The target is the WSC domain of WSC domain-containing protein ARB_07870 from Arthroderma benhamiae.

Target sequence: GYNYTGCYSDSPSNRTLSGSFTYNEKMTVELCASFCNGTKYFGVEYFSECYCGANMFPGSTIQPESDCGFFFSANKTQHCGGSNRINIYTKL

Starting antibody Fv, with heavy chain (HC) and light chain (LC) each numbered sequentially: VH: QVQLVQSGAEVKKPGASVKVSCKAFGYTSTNSAIHWVRQAPGQGLEWVGWIVMGRPRTKYAQKFQGRVTMTRDTSISTAYMELSRLRSDDTAVYYCAREILIDDLLSRFVWGQGTMVTVSS VL: DIQMTQSPSSVSASVGDRVTIACRASQDVLDLLNWYQQRPGKAPQLLIYAADNLESGVPSRFSGSGSGTDFTLTINSLQPEDFATYYCQQDFTGELTFGGGTKLEIK

Modelled complex:
């Protein structure tokens, strides 16, 4: 499984997680965890985006949770980062 | 009801470029993606890539990386796919498709009518 | 990359027959598997979404089953309009991958 780590800065030029990534209208925390199964980190952002990575970009910094106020399109009870904000999960 | 309408058929010479449009009608999610899929004559369906309408995020199939560019104009609900350096084996019907949520965890795709692109000398 | 393998590649059957088409994914795609029917010269038309959900307007003689890596489309009591090509398609990765297709022909 994975534990929630926090809300982090992100940008197109300096992605926090630079491994596999995808978009799916049905994205949820659980689907992203399944997609990224086997990597140390996954992150969710901007309603439907999922990013995987073995390492976090060192320049990414923790941000207030209020910056990660977007919800998934497919699950309005789960947060899905924000604009240039990513919710990071770490493998146990 | 969501409906996707594509631009008309194109005939191109090898080495040229083609740009196909896909206009969405009806209510859709503001953050949905448009996929592009092609089918060569007598062949199966091949995914080309997607573009997110809400922000310019794209992903292309490896086969097309470097030759395909997907763009969008949200003011007219239109996505575009441009394929450059055309070869005869790019002859195909090009479809756009949009994923529509049915509920929180279920979805289906709506397809455009297809655009025939013929590449010949 | 996920590979989708359909079998058989073609099948001959008579009106009234029951036909079963298989689709195997190279890795677990959960239930994120769709089935399409395609007539010559037409766009693919959705039949089944999320493995076993029948699209509106599709006759009840069509059904889907399976999860994970193994999926089945079943057509009970074939009708003349059912002779077409059928494709499975996964959307687990967000990169749509299609099976090679199964052409259903009249015997």
């Amino acid at each position: 499984g994975y534990n929630y780590t926090g809300c982090y800065s992100d940008s197109p030029s300096n992605r926090t997680l630079s491994g596999s990534f995808t978009y799916n209208e049905k994205m949820t925390v659980e689907l992203c965890a399944s997609f990224c199964n086997g990597t140390k980190y996954f992150g969710v952002e901007y309603f439907s985006e999922c990013y995987c990575g073995a390492n976090m970009f060192p320049g990414s910094t923790i941000q207030p949770e209020s910056d990660c106020g977007f919800f998934f399109s497919a699950n309005k009870t789960q947060h899905c980062g924000g604009s240039n904000r990513i919710n990071i999960y770490t493998k146990l | 009801q969501v409906q996707l309408v594509q631009s008309g058929a194109e005939v191109k010479k090898p080495g040229a470029s083609v740009k196909v449009s896909c206009k969405a009608f009806g209510y859709t999610s503001t953050n949905s993606a448009i996929h592009w899929v092609r089918q060569a004559p007598g062949q199966g369906l091949e995914w080309v890539g997607w573009i997110v309408m809400g922000r310019p995020r794209t992903k292309y199939a490896q086969k097309f990386q470097g030759r395909v560019t997907m763009t969008r104009d949200t003011s007219i609900s239109t996505a575009y796919m441009e394929l450059s350096r055309l070869r005869s084996d790019d002859t195909a019907v090009y479809y756009c498709a949009r994923e529509i949520l049915i509920d929180d965890l279920l979805s289906r795709f709506v397809w455009g009518q297809g655009t025939m692109v013929t590449v010949s000398s | 990359d996920i590979q989708m393998t359909q079998s058989p590649s073609s099948v001959s059957a008579s009106v009234g027959d029951r036909v079963t088409i298989a689709c195997r994914a190279s890795q677990d795609v959960l239930d994120l598997l769709n089935w399409y029917q395609q007539r010559p010269g037409k766009a693919p038309q959705l039949l089944i979404y999320a493995a076993d959900n029948l699209e509106s307007g599709v006759p009840s003689r069509f059904s889907g089953s399976g999860s994970g890596t193994d999926f089945t489309l079943t057509i009970n009591s074939l009708q003349p309009e059912d002779f077409a090509t059928y494709y499975c398609q996964q959307d687990f990765t967000g990169e749509l991958t299609f099976g090679g297709g199964t052409k259903l022909e009249i015997k």

All structures and outcomes here are computed predictions, and none has been measured.

## Round 1

Against the starting baseline, HC V52T with HC L105G and LC L30F likely wins on predicted binding. In CDR-L1, LC F30 rests against target S34, whereas leucine only grazes target L31, so the larger ring may cover this helix better. HC T52 keeps valine's contact with target Y23, HC G105 remains peripheral, and HC R57 gains a salt bridge to target E49. The mutations are carried forward together, their separate contributions unknown.

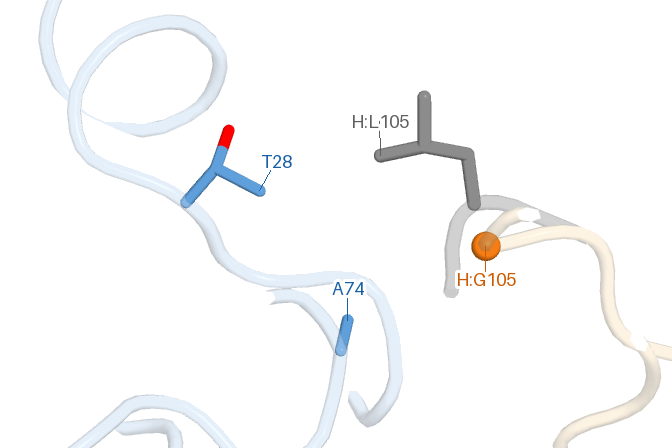
HC L105G near target T28 and A74, with the old side chain gray, the new one orange and target residues blue. In every panel, a dashed line is a polar contact in that particular model; the discussion ignores those that don't recur across predictions.

## Round 2

If HC R57L, LC L32F and LC T93S are introduced, binding is predicted to stay about the same. In CDR-H2, HC L57 gives up arginine's salt bridge to target E49 and hydrogen bond to Y51, but still touches F21 and removes a positive charge beside R15. LC F32 reaches target L31, while LC S93 loses target F35. These changes may offset one another, and the baseline stands.

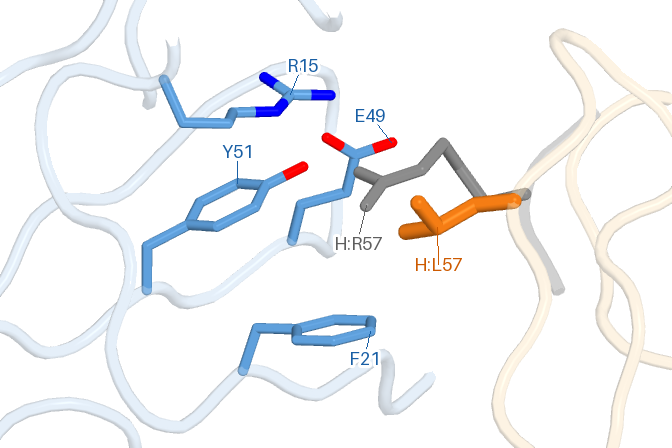
HC R57L with target R15, F21, E49 and Y51.

## Round 3

It would seem that HC T58M leaves predicted affinity where it was. Either side chain at this CDR-H2 position only skims target F21. HC W50 loses contact with target F21 and HC R57 loses its salt bridge, without evident cost. The mutation is not kept.

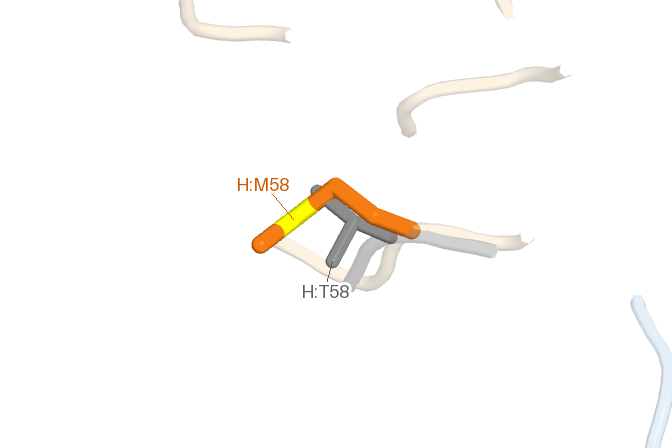
HC T58M, with no target residue near enough to draw.

## Round 4

LC L32F alone probably makes a worse binder in the model. The CDR-L1 phenylalanine keeps leucine's contact with target K26 and adds target L31, so the contacts do not explain the decline. The baseline retains leucine.

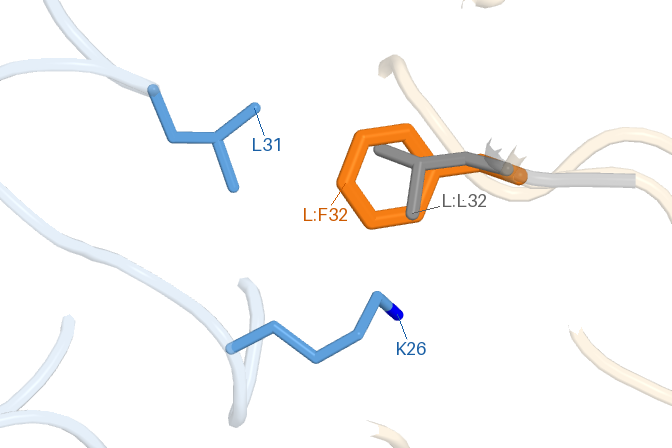
LC L32F with target K26 and L31.

## Round 5

Against the baseline, HC R57L with HC D103E and LC E95S likely loses on predicted binding. HC L57 again exchanges polar bonds for simple packing against target F21 and E49, while the other mutated sites make no lasting target contact. CDR-H1 gains hydrogen bonds to target E25, but HC N31 loses its backbone bond to target Y23. No single cause stands out, and the set is dropped.

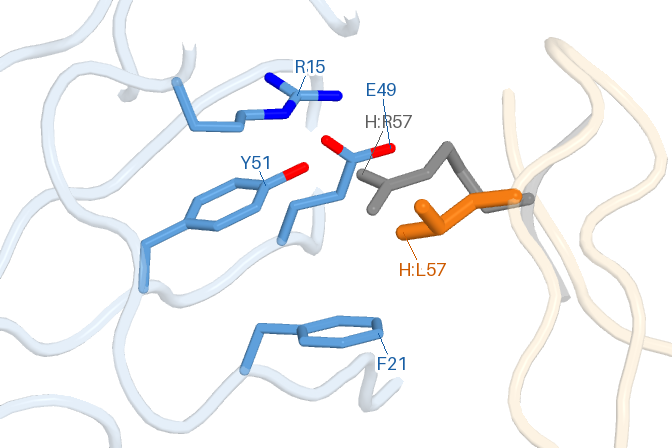
HC R57L beside target R15, F21, E49 and Y51.

## Round 6

If HC R57L, HC D104E and LC L32F are introduced, binding is expected to improve slightly. HC L57 and LC F32 make the same contacts as in round 2. In CDR-H3, HC E104 lies against target N75, where the shorter aspartate has no stable partner. The extra methylene may supply useful reach, although it is not tested alone. All three enter the baseline.

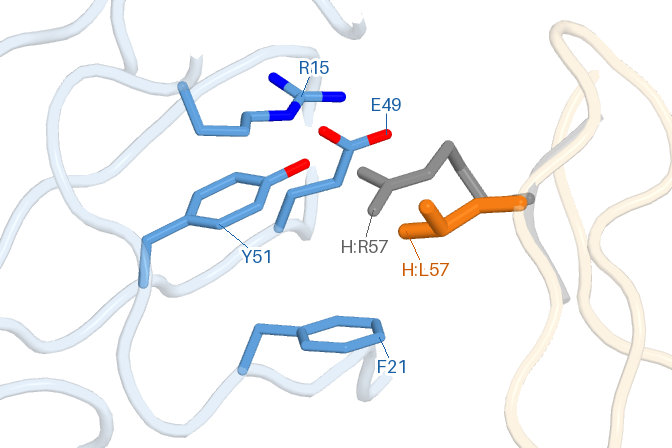
HC R57L among target R15, F21, E49 and Y51.

## Round 7

HC N31H, HC T52V and HC E99L would seem to leave predicted affinity far lower. HC L99 still touches target E25 and K26, but its side chain cannot reproduce glutamate's hydrogen bond to the E25 backbone or salt bridge to K26. HC H31 meets target F47 instead of Y46, and HC V52 stays on target Y23. The lost polar bonds plausibly contribute. None is kept.

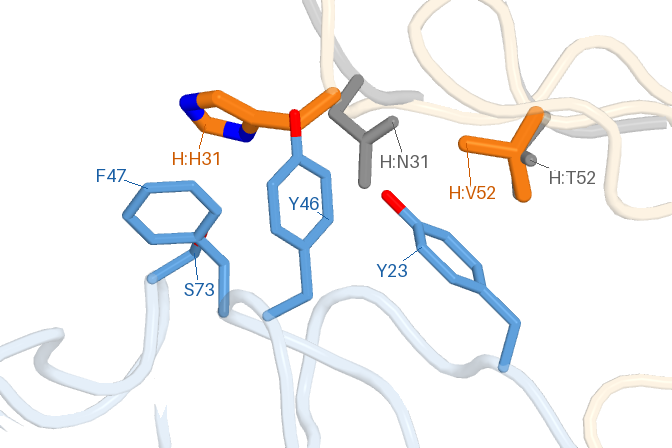
HC N31H and HC T52V with target Y23, Y46, F47 and S73.

## Round 8

HC S32Y, HC A33L and HC S107Q together probably give a weaker binder in the model. The larger residues largely preserve the old contacts with target Y23, E25 and K26, and HC L33 adds a backbone hydrogen bond to E25. Neighboring HC N31, however, loses its backbone bond to target Y23 and its contact with Y46, suggesting that bulk displaces CDR-H1. The baseline is unchanged.

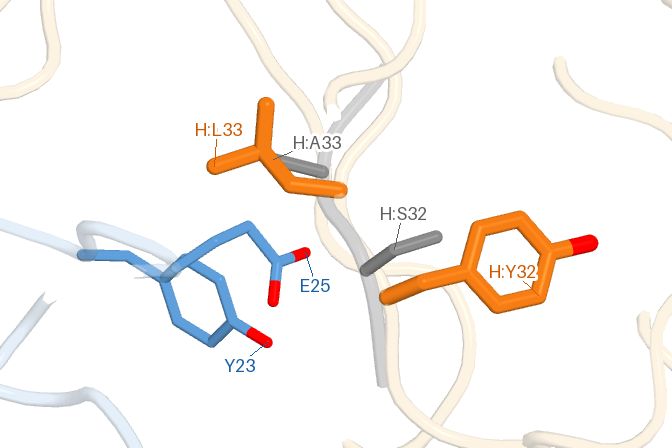
HC A33L and HC S32Y with target Y23 and E25.

## Round 9

Against the baseline, HC R55L with HC E104S and LC T93R likely loses heavily on predicted binding. In the baseline, HC R55 forms salt bridges with target E45 and E49, HC E104 touches target N75, and LC T93 contacts target T22 and F35. Leucine cannot pair with the acidic patch, a possible cause, but the mutant cannot be placed reliably on the target. It is discarded.

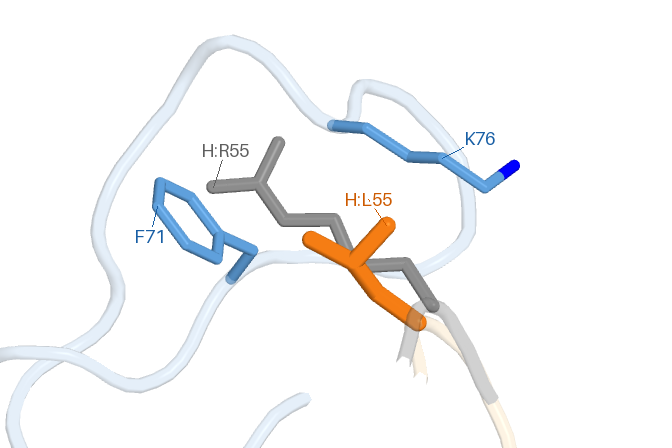
HC R55L with target F71 and K76, the old binder overlaid on the new pose.

## Round 10

If HC W50E, HC R55L and HC K59M are introduced, binding is predicted to weaken greatly. These CDR-H2 mutations remove the ring lying against target T22 and Y23, the charge paired with target E45 and E49, and the amine bonded to the target F21 backbone. The new arrangement is too uncertain to interpret, and the baseline stands.

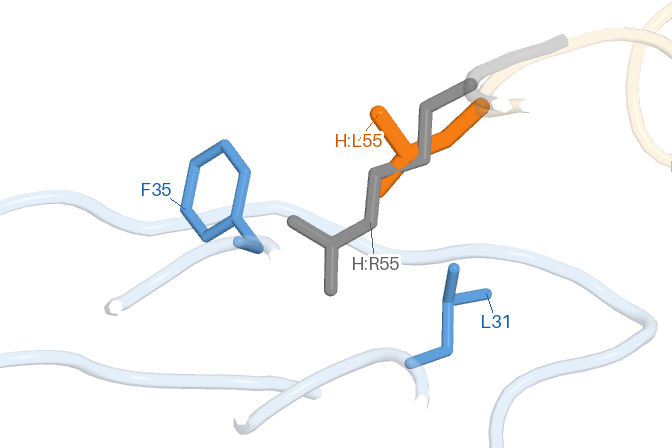
HC R55L with target L31 and F35, the old binder overlaid on the new pose.

## Round 11

It would seem that HC E99L alone leaves predicted affinity lower. Packing against target E25 and K26 survives, but the hydrogen bond and salt bridge do not, which suggests that they help in this version of CDR-H3. The decline is smaller than in round 7, implying that the other mutations there add to the cost. Glutamate stays in the baseline.

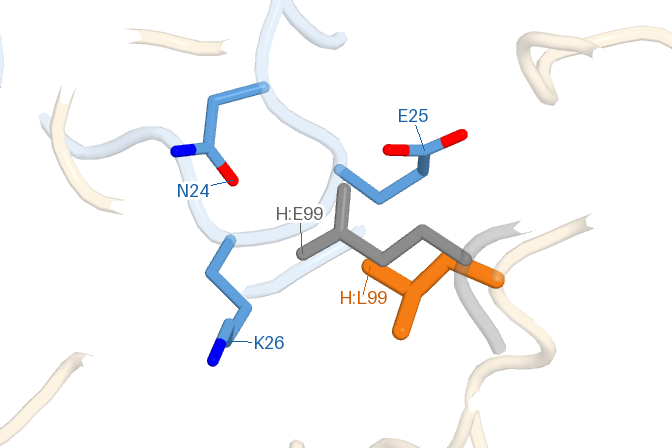
HC E99L with target N24, E25 and K26.

## Round 12

HC T52D, HC E99L and HC E104P probably make a much worse binder in the model. They put a charge at the site facing target Y23, remove a salt bridge to target K26 and replace the partner of target N75 with rigid proline. No dependable binding geometry emerges to show which matters most, and the set is dropped.

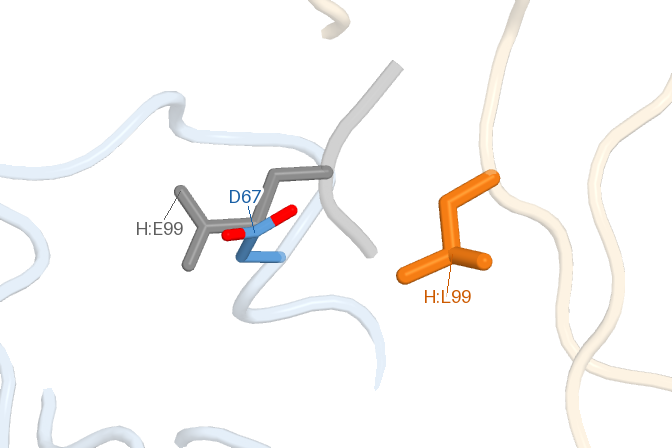
HC E99L with target D67, the old binder overlaid on the new pose.

## Round 13

Against the baseline, LC F30H likely ties on predicted binding. Histidine hydrogen-bonds to target S34 where phenylalanine simply rests against it, so this serine appears to accept either a polar or a nonpolar ring. The baseline keeps phenylalanine.

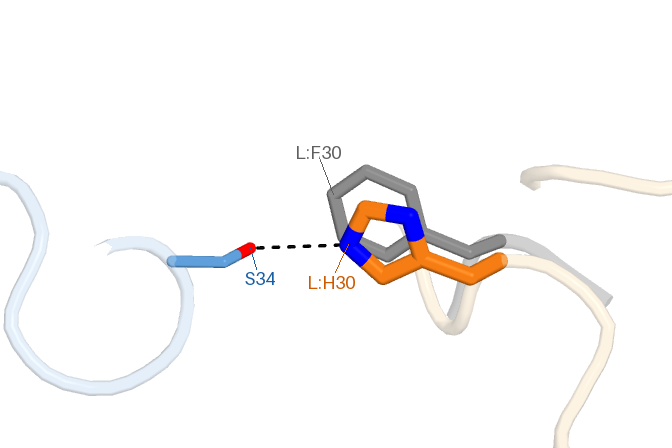
LC F30H with target S34.

## Round 14

If HC L106I, LC D91E and LC G94L are introduced, modelled binding weakens sharply. The antibody adopts a different pose. LC D91 bonds to target N24 and K26, whereas LC E91 pairs with target K76. LC L94 lands on target F47 and S73, and HC I106 has no stable contact. Larger CDR-L3 side chains may not fit the original site. None is retained.

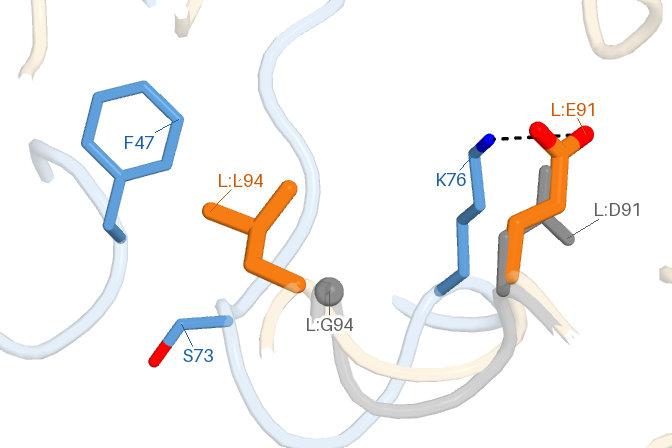
LC G94L and LC D91E with target F47, S73 and K76, the old binder overlaid on the new pose.

## Round 15

It would seem that HC P56G leaves predicted affinity higher. Neither residue steadily touches the target, and HC N31 merely shifts from target Y46 to F47, so the contacts offer little explanation. Glycine may let CDR-H2 relax between HC R55 and HC L57. The mutation joins the baseline.

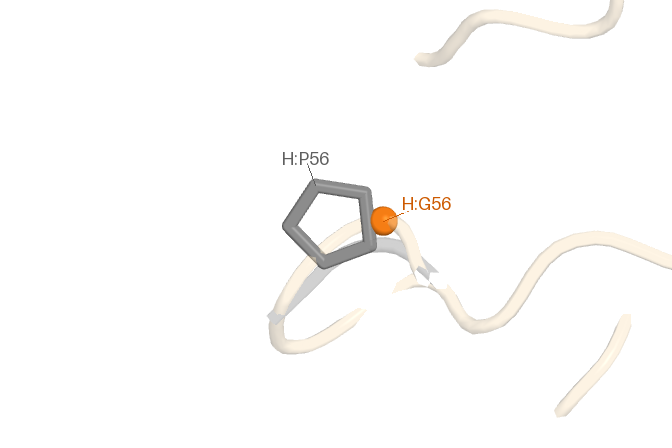
HC P56G, with no target residue near enough to draw.

## Round 16

HC N31W, HC E104R and HC G105Q probably yield a poorer binder in the model. HC W31 stays on target F47 but trades the backbone hydrogen bond to target Y23 for a bond to S73. HC R104 keeps a hydrogen bond to target N75 without glutamate's packing, and HC Q105 bonds to target T28. The new bonds apparently fail to offset the losses, and the baseline stands.

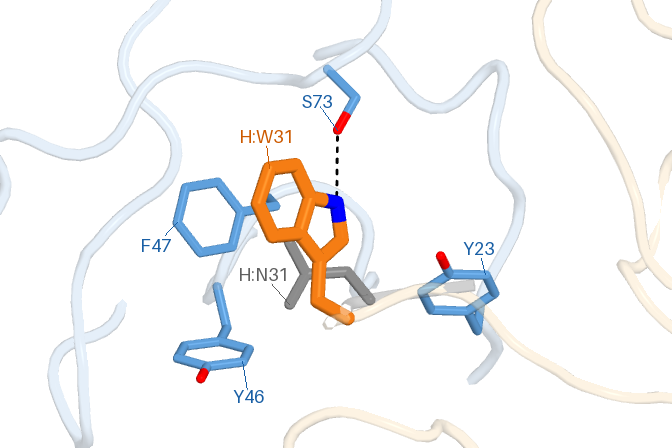
HC N31W with target Y23, Y46, F47 and S73.

## Round 17

Against the baseline, HC T52V with HC L57R and HC E104P likely loses by a wide margin on predicted binding. HC R57 returns a positive charge beside target R15, here without a compensating salt bridge. HC P104 loses target N75, while HC V52 still meets target Y23. Repulsion and a stiffened CDR-H3 could both contribute. The set is discarded.

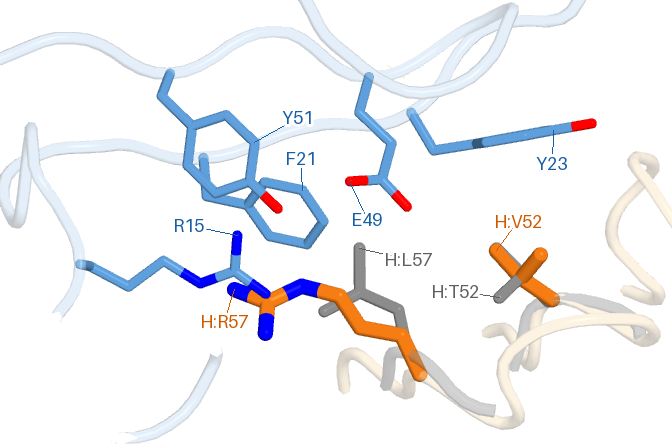
HC L57R and HC T52V with target R15, F21, Y23, E49 and Y51.

## Round 18

If HC E99L, HC S107G and LC T93S are introduced, binding is predicted to improve slightly. HC L99 and HC G107 give up polar bonds to target K26, and LC S93 keeps its backbone bond to target T22 while losing F35. Meanwhile, HC S32 and HC A33 gain backbone hydrogen bonds to target Y23 and E25, respectively. Since HC E99L alone is unfavorable in round 11, its effect seems to depend on context, perhaps the smaller accompanying residues or HC G56. All three are carried forward.

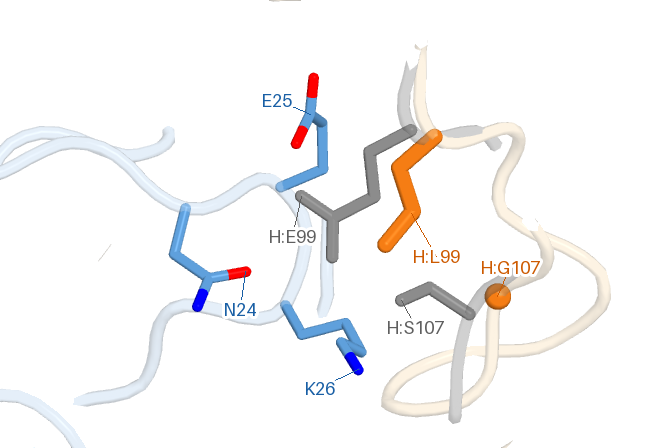
HC E99L and HC S107G with target N24, E25 and K26.

## Round 19

HC L57R, HC E104P and HC G105L would seem to leave predicted affinity much lower. HC R57 recovers bonds to target E49 and Y51 but again sits near R15, and HC K59 releases target F21. HC P104 loses target N75, while HC L105 reaches target T28. As in round 17, the arginine and proline effects cannot be separated. The baseline is retained.

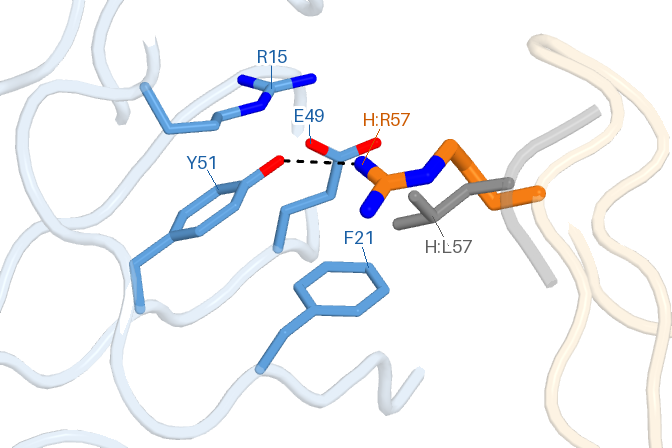
HC L57R with target R15, F21, E49 and Y51.

## Final design

The best design overall comes from round 18: VH: QVQLVQSGAEVKKPGASVKVSCKAFGYTSTNSAIHWVRQAPGQGLEWVGWITMGRGLTKYAQKFQGRVTMTRDTSISTAYMELSRLRSDDTAVYYCARLILIDEGLGRFVWGQGTMVTVSS VL: DIQMTQSPSSVSASVGDRVTIACRASQDVFDFLNWYQQRPGKAPQLLIYAADNLESGVPSRFSGSGSGTDFTLTINSLQPEDFATYYCQQDFSGELTFGGGTKLEIK

It carries HC V52T, P56G, R57L, E99L, D104E, L105G and S107G, with LC L30F, L32F and T93S. Its interface is modelled with confidence, and it is predicted to bind far better than the starting antibody.

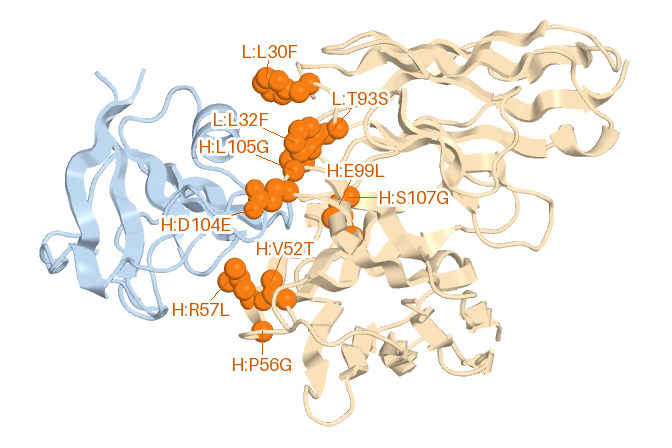
The final complex, with the target pale blue, the binder pale orange and side chains that differ from the start as orange spheres.

## What the predictions favor

The predictions favor a binder that follows target F21 through K26, with aromatic HC W50, compact HC T52, a hydrogen-bond donor at HC K59, and backbone bonds from small residues at HC 31 to 33 and LC 93. Complementary charges persist at HC R55, facing target E45 and E49, and LC D91, facing target K26. Leucines at HC 99 and 101 cover target E25 and K26, although glutamate is preferred at HC 99 when that site alone is changed. Rings at LC 30, 32 and 92 cover the target helix at L31 and S34, with histidine tolerated at LC 30 and phenylalanine accepted at LC 32 only in combination.

Glycine at HC 56 is the only gain isolated by a single mutation. Combined changes also support leucine at HC 57, near target R15, and glutamate at HC 104, reaching target N75. On similarly grouped evidence, the predictions disfavor removing HC R55, placing proline at HC 104, and adding bulk at HC 31 to 33 or LC 91 and 94.